# Designing a minibinder for ribosomal protein bL21

A phenylalanine on a beta strand offers its aromatic ring to the binder at one side of this site, which also holds aliphatic side chains, a glutamine and a lysine. The target is bL21, a protein of the large ribosomal subunit, from an unclassified Candidatus Omnitrophota bacterium. Every structure and binding outcome here is computed, and nothing has been measured.

Target sequence: MFAIIQTGGKQYKVKPGDELQIERISHGKSKSLKLDRVLLYSKDGEFQTGSPFLKGAYCEAEVLSQVQGPKVISFKYIRRKKSATKIGHRQKYLKVKIKTIHTS

Starting binder, a helical design of 67 residues: ESEANFLARLFKRMVRIAKRYGKSAGPILEKYIDRMLRMQDNGASEQEFRNAFNEFVAEVEEKARRQ

Backbone model:
Amino acid sequence: MFAIIQTGGKQYKVKPGDELQIERISHGKSKSLKLDRVLLYSKDGEFQTGSPFLKGAYCEAEVLSQVQGPKVISFKYIRRKKSATKIGHRQKYLKVKIKTIHTS
Amino acid sequence: ESEANFLARLFKRMVRIAKRYGKSAGPILEKYIDRMLRMQDNGASEQEFRNAFNEFVAEVEEKARRQ
Repeated sequence: MFAIIQTGGKQYKVKPGDELQIERISHGKSKSLKLDRVLLYSKDGEFQTGSPFLKGAYCEAEVLSQVQGPKVISFKYIRRKKSATKIGHRQKYLKVKIKTIHTS
Repeated sequence: ESEANFLARLFKRMVRIAKRYGKSAGPILEKYIDRMLRMQDNGASEQEFRNAFNEFVAEVEEKARRQ
């Protein structure tokens, strides 16, 4: 049994008990996530797909930690007589544990 | 609502085909989903995805003929 979810513009294959890193999404103060963009669900050789997401399907996950990726440096050029400005950025990820996958 | 990307649409097509062949296509579908996810991470071209899709169809059809 597995599901394919879409979050942050990427797809992930998930099963209950899996730990994975996803691009950070807002989760407020809760350590619980509801990932409801389920593209595909497979169980016991049967498959379900949505248009594009399965209605009533969602994945419950627990946020384990927030992790920063490698620093990405970009330059912002400011008009004449000013030097180029380095702008650092680190993509933030969440390490999550998949708890349950629900279908309606 | 955001529209699913190219890969999500391809998965939907693969599932429709797999359903025509029943539960025996499940392992093949999962294998090619895993392959296509790796291909996306590696920056595969659209043609490479279409080639993999054609291979998926051929493998599912071949399994059906042997059963």

The binder meets the target with its first two helices. Each design below is made from the current lead and compared with it, beginning with the starting binder. Changes always refer to binder residues.

1. Binder Lys23, in helix 2, rests against target Glu46. Would you expect Lys23Leu to destabilise the complex? Prediction: no, stability likely stays the same. Leucine also rests on Glu46, and binder Lys12 gains a hydrogen bond to the backbone of target Gly50. Hydrocarbon contact may be enough at position 23. The starting binder remains the lead.

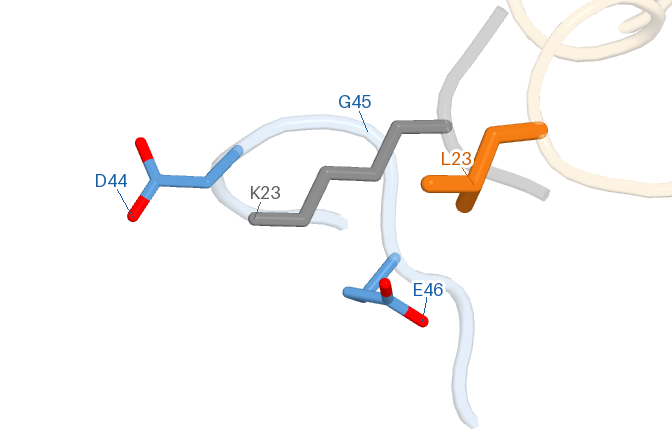
Lys23Leu beside target Asp44, Gly45 and Glu46, with the old side chain in gray, the new one in orange and target residues in blue. The close-ups each come from a single predicted structure, whose polar contacts are dashed; a bond that most other predictions lack is treated as absent in the text.

2. In helix 2, binder Glu30 touches target Phe2 and forms a salt bridge with target Lys13, while binder Leu37 lies against target Gln11. Is binding increased, decreased or unchanged by Glu30Leu with Leu37Lys? Prediction: greatly decreased. The binder cannot be placed reliably, so its new contacts are unknown. Removing an acid and adding a positive charge near target Lys13 could be unfavorable, but neither change can be blamed alone.

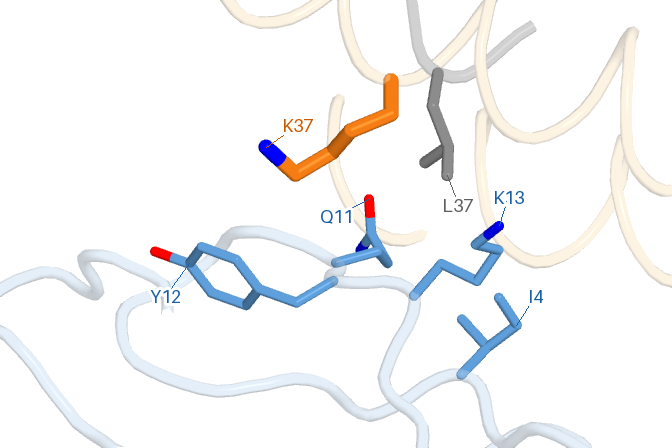
Leu37Lys with target Ile4, Gln11, Tyr12 and Lys13.

3. Binder Asp34, in helix 2, also pairs with target Lys13. Is Asp34Glu good or bad for binding? Prediction: neither. Glutamate keeps the salt bridge and lies along the lysine, suggesting that either length of acid suits this spot.

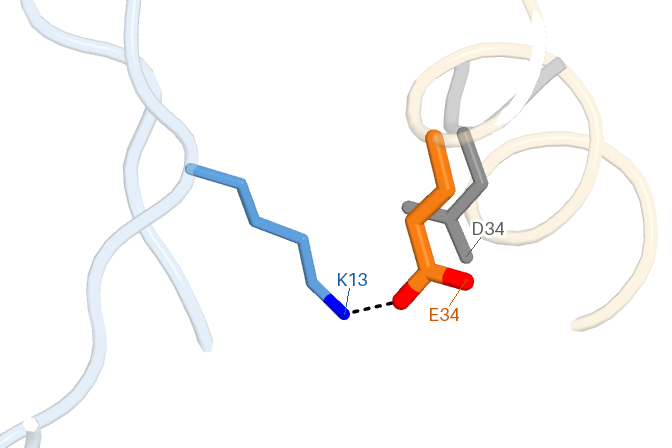
Asp34Glu with target Lys13.

4. Binder Lys19, in helix 1, hydrogen-bonds to the backbone of target Phe47. What is the binding outcome of Lys19Tyr? Prediction: no meaningful shift. Tyrosine bonds to the same backbone, its hydroxyl presumably standing in for the lysine's amino group.

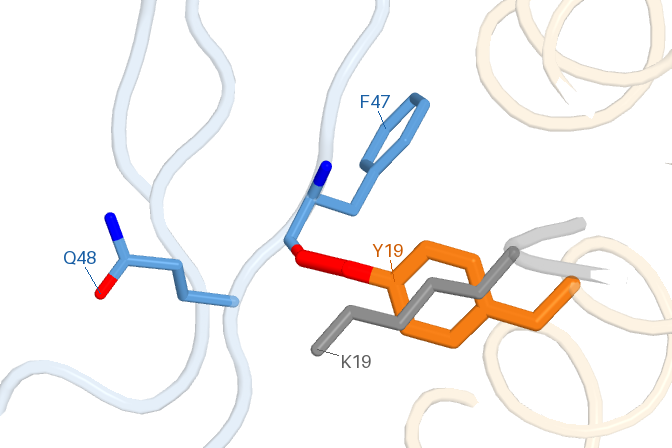
Lys19Tyr with target Phe47 and Gln48.

5. Binder Leu7, in helix 1, grazes target Gln11, and binder Ile33, in helix 2, just reaches target Ile4 and Leu40. Would you expect Leu7Pro with Ile33Thr to destabilise the complex? Prediction: yes, it is likely destabilised. Pro7 still grazes Gln11, and Thr33 settles on Ile4. Binder Phe11 shifts from target Ile4 to Gln11, and binder Lys12 loses its hydrogen bond to target Ser51. Proline lacks a backbone amide hydrogen and may distort helix 1, though the threonine could contribute too.

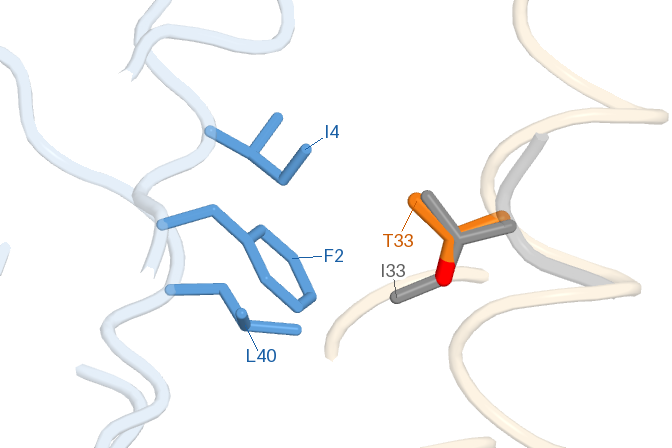
Ile33Thr with target Phe2, Ile4 and Leu40.

6. Binder Asn5, in helix 1, hydrogen-bonds to target Gln11, while binder Asp41, in helix 2, has no lasting contact. Do Asn5Arg and Asp41Ala leave binding increased, decreased or unchanged? Prediction: unchanged. Neither new residue holds on to the target, so the asparagine's bond appears dispensable.

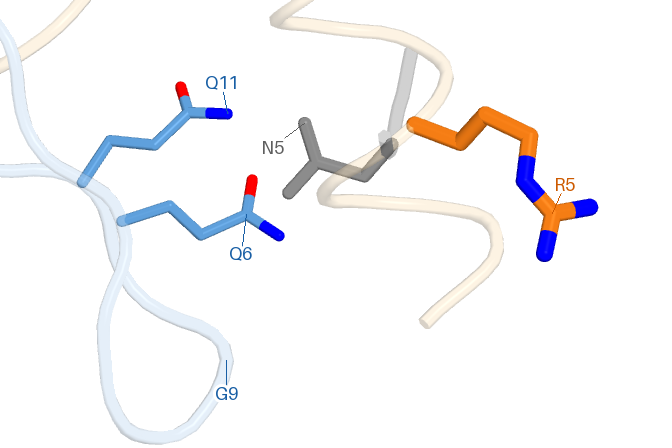
Asn5Arg with target Gln6, Gly9 and Gln11.

7. Early in helix 1, binder Ala4 sits on target Pro52, next to binder Asn5 and its bond to target Gln11. Good or bad for binding: Ala4Thr with Asn5Tyr? Prediction: neither good nor bad. Thr4 meets target Gln6 and makes a backbone hydrogen bond to Gln11, while Tyr5 takes over Pro52. The exchange of partners may roughly balance out.

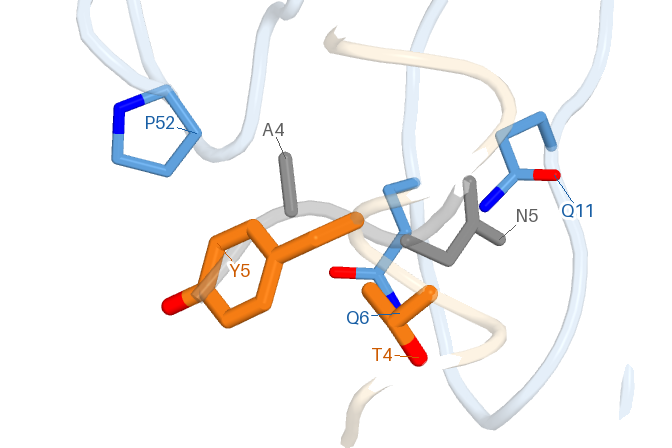
Ala4Thr and Asn5Tyr with target Gln6, Gln11 and Pro52, the old binder laid onto the new pose.

8. Binder Lys19 still bonds to the backbone of target Phe47 in the current lead. What does Lys19Phe do to binding? Prediction: no meaningful shift. The new ring cannot make that bond and leans on Phe47 instead. Either this compensates, or the bond matters little.

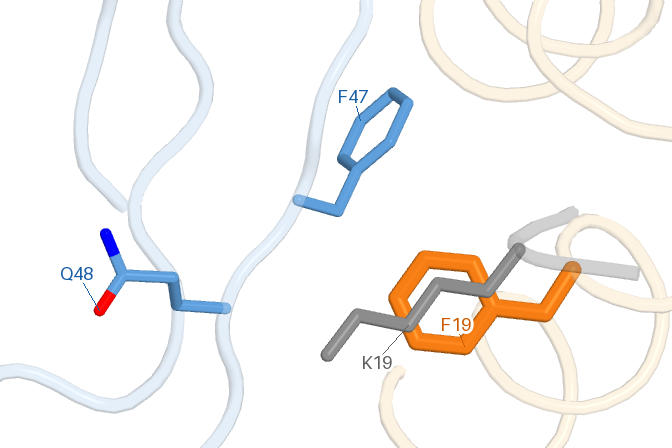
Lys19Phe with target Phe47 and Gln48.

9. Lys19Leu replaces the same hydrogen-bonding lysine with a branched hydrocarbon. Would you expect it to destabilise the complex? Prediction: no, stability likely holds. Leucine only brushes target Phe47, and binder Phe11 picks up contact with target Gln11. With the tyrosine and phenylalanine results, this suggests that position 19 is permissive.

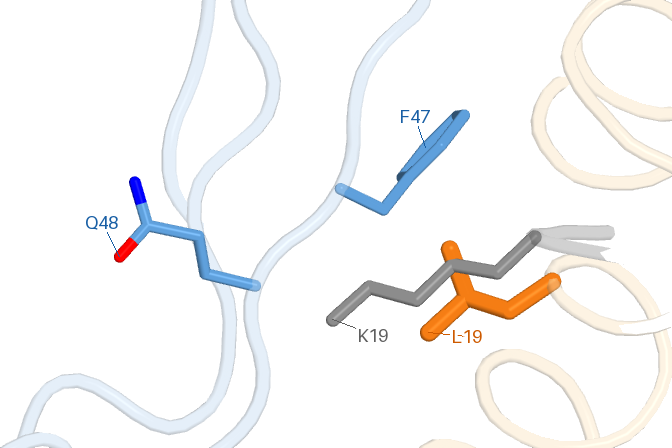
Lys19Leu with target Phe47 and Gln48.

10. Binder Ala18, in helix 1, makes no consistent contact with the target. Is binding increased, decreased or unchanged by Ala18Val? Prediction: unchanged. Valine just reaches target Phe47, probably too lightly to matter. No change so far is carried forward.

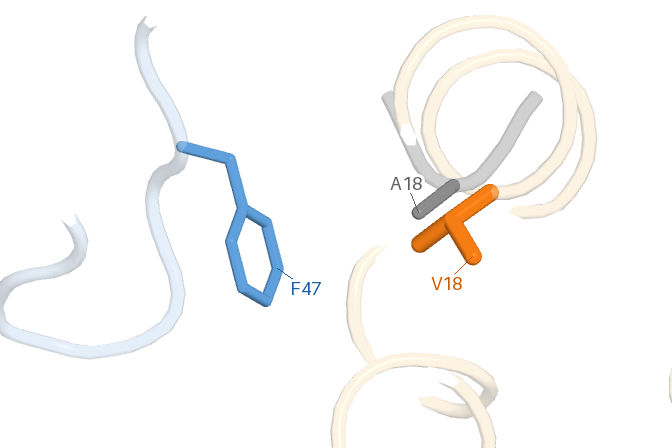
Ala18Val with target Phe47.

11. Binder Phe11, in helix 1, presses on target Ile4, while binder Ala25, in helix 2, has no regular partner on the target. Is Phe11Leu with Ala25Met good or bad for binding? Prediction: good, and this design becomes the current lead. Leu11 lightly touches target Ile4 and Leu40, and Met25 finds no lasting contact. Binder Lys12 trades its bond to target Ser51 for bonds to the backbone of target Gly50 and Pro52. The smaller leucine may let helix 1 seat better, or methionine may support the binder's fold, but this design cannot separate the two.

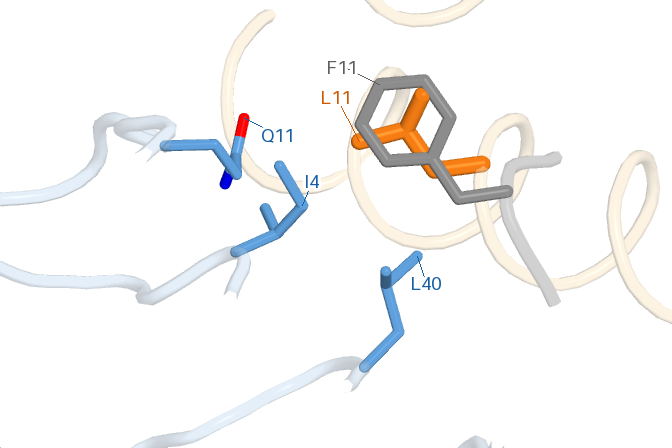
Phe11Leu with target Ile4, Gln11 and Leu40.

12. Binder Lys19 bonds to the backbone of target Phe47, and binder Leu29 meets that residue from helix 2. What is the binding outcome of Lys19Arg with Leu29Ser? Prediction: no meaningful shift, so the lead stands. Arg19 skims target Phe47 and Thr49, Ser29 keeps contact with Phe47, and binder Ile33 gains contact with target Phe2. That added packing might offset the smaller side chain at position 29.

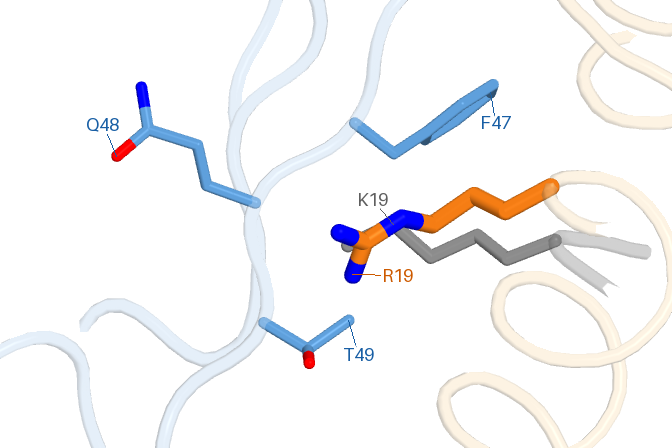
Lys19Arg with target Phe47, Gln48 and Thr49.

13. The binder's own Glu46, in helix 3, has no persistent contact with the target. Would you expect Glu46Lys to destabilise the complex? Prediction: no, it is likely stabilised, and the change joins the current lead. Lysine does not engage the target either, so the contacts do not explain the gain. An effect on overall charge or on the binder's fold is possible.

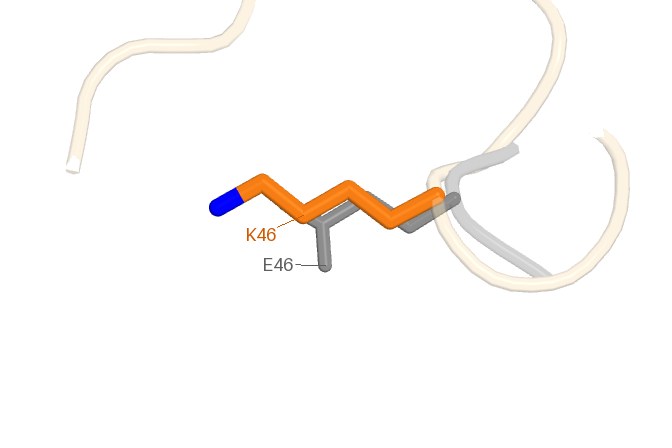
The binder's Glu46Lys, with no target residue near enough to draw.

14. Binder Leu11 makes only light contact with target Ile4 and Leu40. Does Leu11Ala leave binding increased, decreased or unchanged? Prediction: greatly decreased. Alanine grazes Leu40 alone. Binder Ala4 loses the contact with target Gly9 and the backbone bond to target Gln11 that it has in the current lead. Binder Lys12 comes off target Thr49, although binder Asp34 gains packing against target Lys13. Leucine probably fills a hydrophobic space and positions helix 1, doing more than its light contacts suggest.

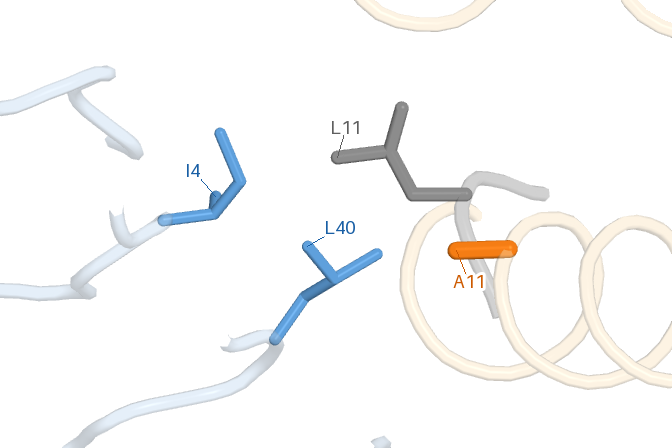
Leu11Ala with target Ile4 and Leu40.

15. In the current lead, binder Leu7 lies against target Gln11. Good or bad for binding: Leu7Phe? Prediction: bad. The ring still meets Gln11, and binder Lys12 regains its bond to target Ser51. However, binder Ala4 loses its hold on target Gly9 and Gln11, and binder Ala8 leaves target Leu39. The extra bulk may lever the start of helix 1 out of place.

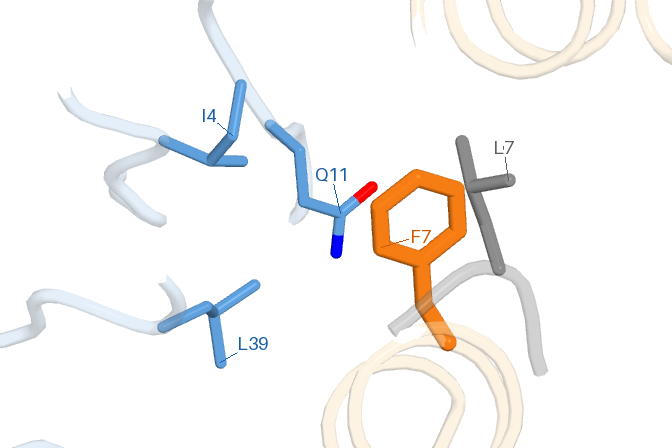
Leu7Phe with target Ile4, Gln11 and Leu39.

16. Binder Ala4 nestles against target Gly9 and makes a backbone hydrogen bond to target Gln11. What is the binding outcome of Ala4Thr alone? Prediction: a reduction. Thr4 moves to target Pro52 and Phe53, and binder Leu7 loses its packing on Gln11. New hydrogen bonds link binder Glu3 to target Gln6, and binder Asn5 to target Gly9 and Gln11. Branched threonine may fit poorly beside Gly9. In design 7 it came with Asn5Tyr, on a lead with no such Gly9 contact to lose.

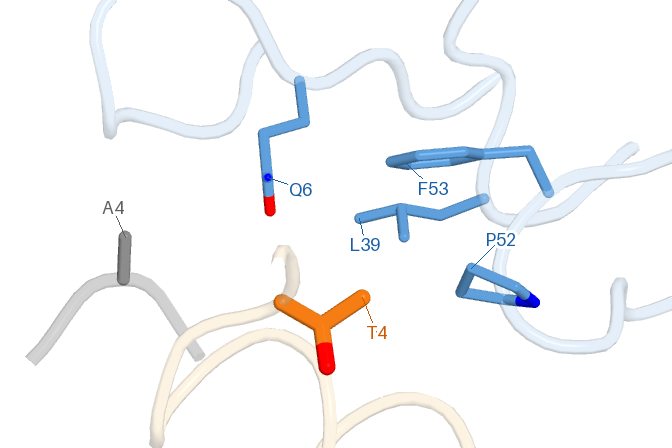
Ala4Thr with target Gln6, Leu39, Pro52 and Phe53, the old binder laid onto the new pose.

17. Binder Ala4 and Leu7 both engage target Gln11, and Ala4 also touches target Gly9. Would you expect Ala4Gln with Leu7Thr to destabilise the complex? Prediction: yes, it is likely destabilised, and the lead remains design 13. Both new residues keep the old contacts, which leaves the loss unexplained. Threonine's smaller hydrophobic surface and weaker preference for helices could matter, as could the glutamine.

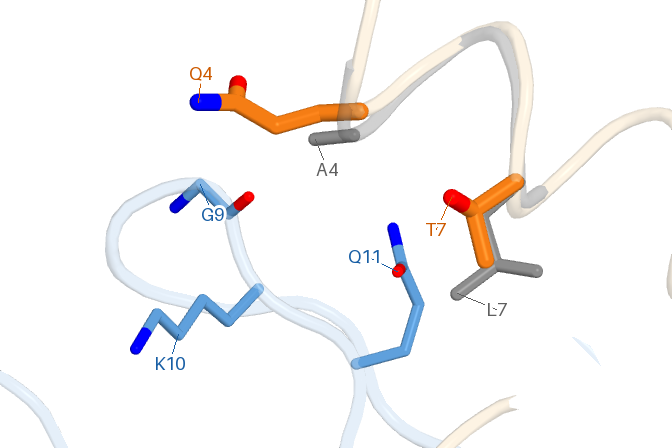
Ala4Gln and Leu7Thr with target Gly9, Lys10 and Gln11.

18. Binder Lys12, in helix 1, rests on target Thr49 and hydrogen-bonds to the loop backbone at target Gly50 and Pro52. Is binding increased, decreased or unchanged by Lys12Ile? Prediction: increased, and the change is kept. Isoleucine gives up those bonds and fits against Thr49 and Pro52. Binder Asn5 gains a hydrogen bond to target Gln6, and binder Arg16 to target Ser51. A compact nonpolar side chain likely suits the proline ring and threonine methyl better than a flexible, charged one.

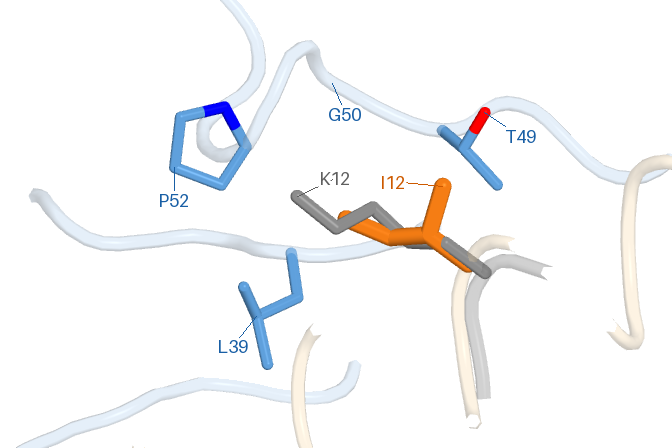
Lys12Ile with target Leu39, Thr49, Gly50 and Pro52.

Design 18 is the best overall, carrying Phe11Leu, Lys12Ile, Ala25Met and Glu46Lys. Its predicted binding is far better than that of the starting binder, and its interface is modelled with confidence.

Final sequence: ESEANFLARLLIRMVRIAKRYGKSMGPILEKYIDRMLRMQDNGASKQEFRNAFNEFVAEVEEKARRQ

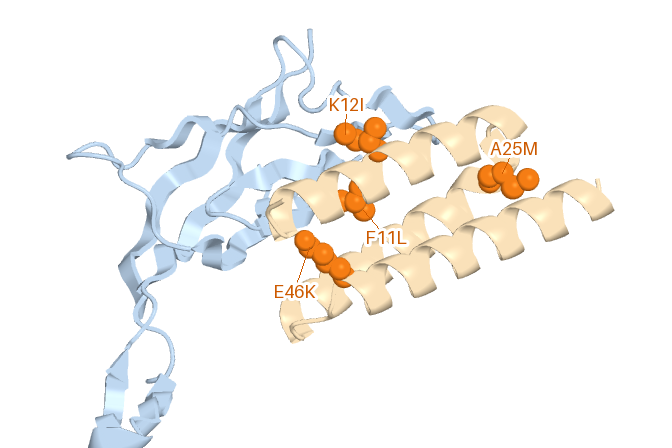
The final complex, with the target in pale blue, the binder in pale orange and side chains that differ from the start as orange spheres.

What does this target want from a binder? On helix 1, the predictions favor medium-sized aliphatic side chains: Leu7 against target Gln11, Leu11 near target Ile4 and Leu40, and Ile12 on target Thr49 and Pro52. They also favor a small alanine at position 4, beside target Gly9. Binder Ala8 and Val15 extend this face over target Leu39, Phe47 and Thr49, though neither is varied here.

On helix 2, the favored design keeps acids at positions 30 and 34 facing target Lys13, with aspartate or glutamate serving at 34. Binder Ile33 covers target Ile4, Leu37 lies across target Gln11 and Lys13, and binder Gln40 bonds to the backbone of target Gln11. Binder position 19 accepts varied side chains, 23 tolerates leucine, and lysine is preferred to glutamate at 46, away from the interface.

The predictions argue against alanine at binder position 11, phenylalanine at 7 and threonine alone at 4. They also disfavor Leu7Pro with Ile33Thr, Ala4Gln with Leu7Thr, and especially Glu30Leu with Leu37Lys, although the share of each change within those pairs is unknown.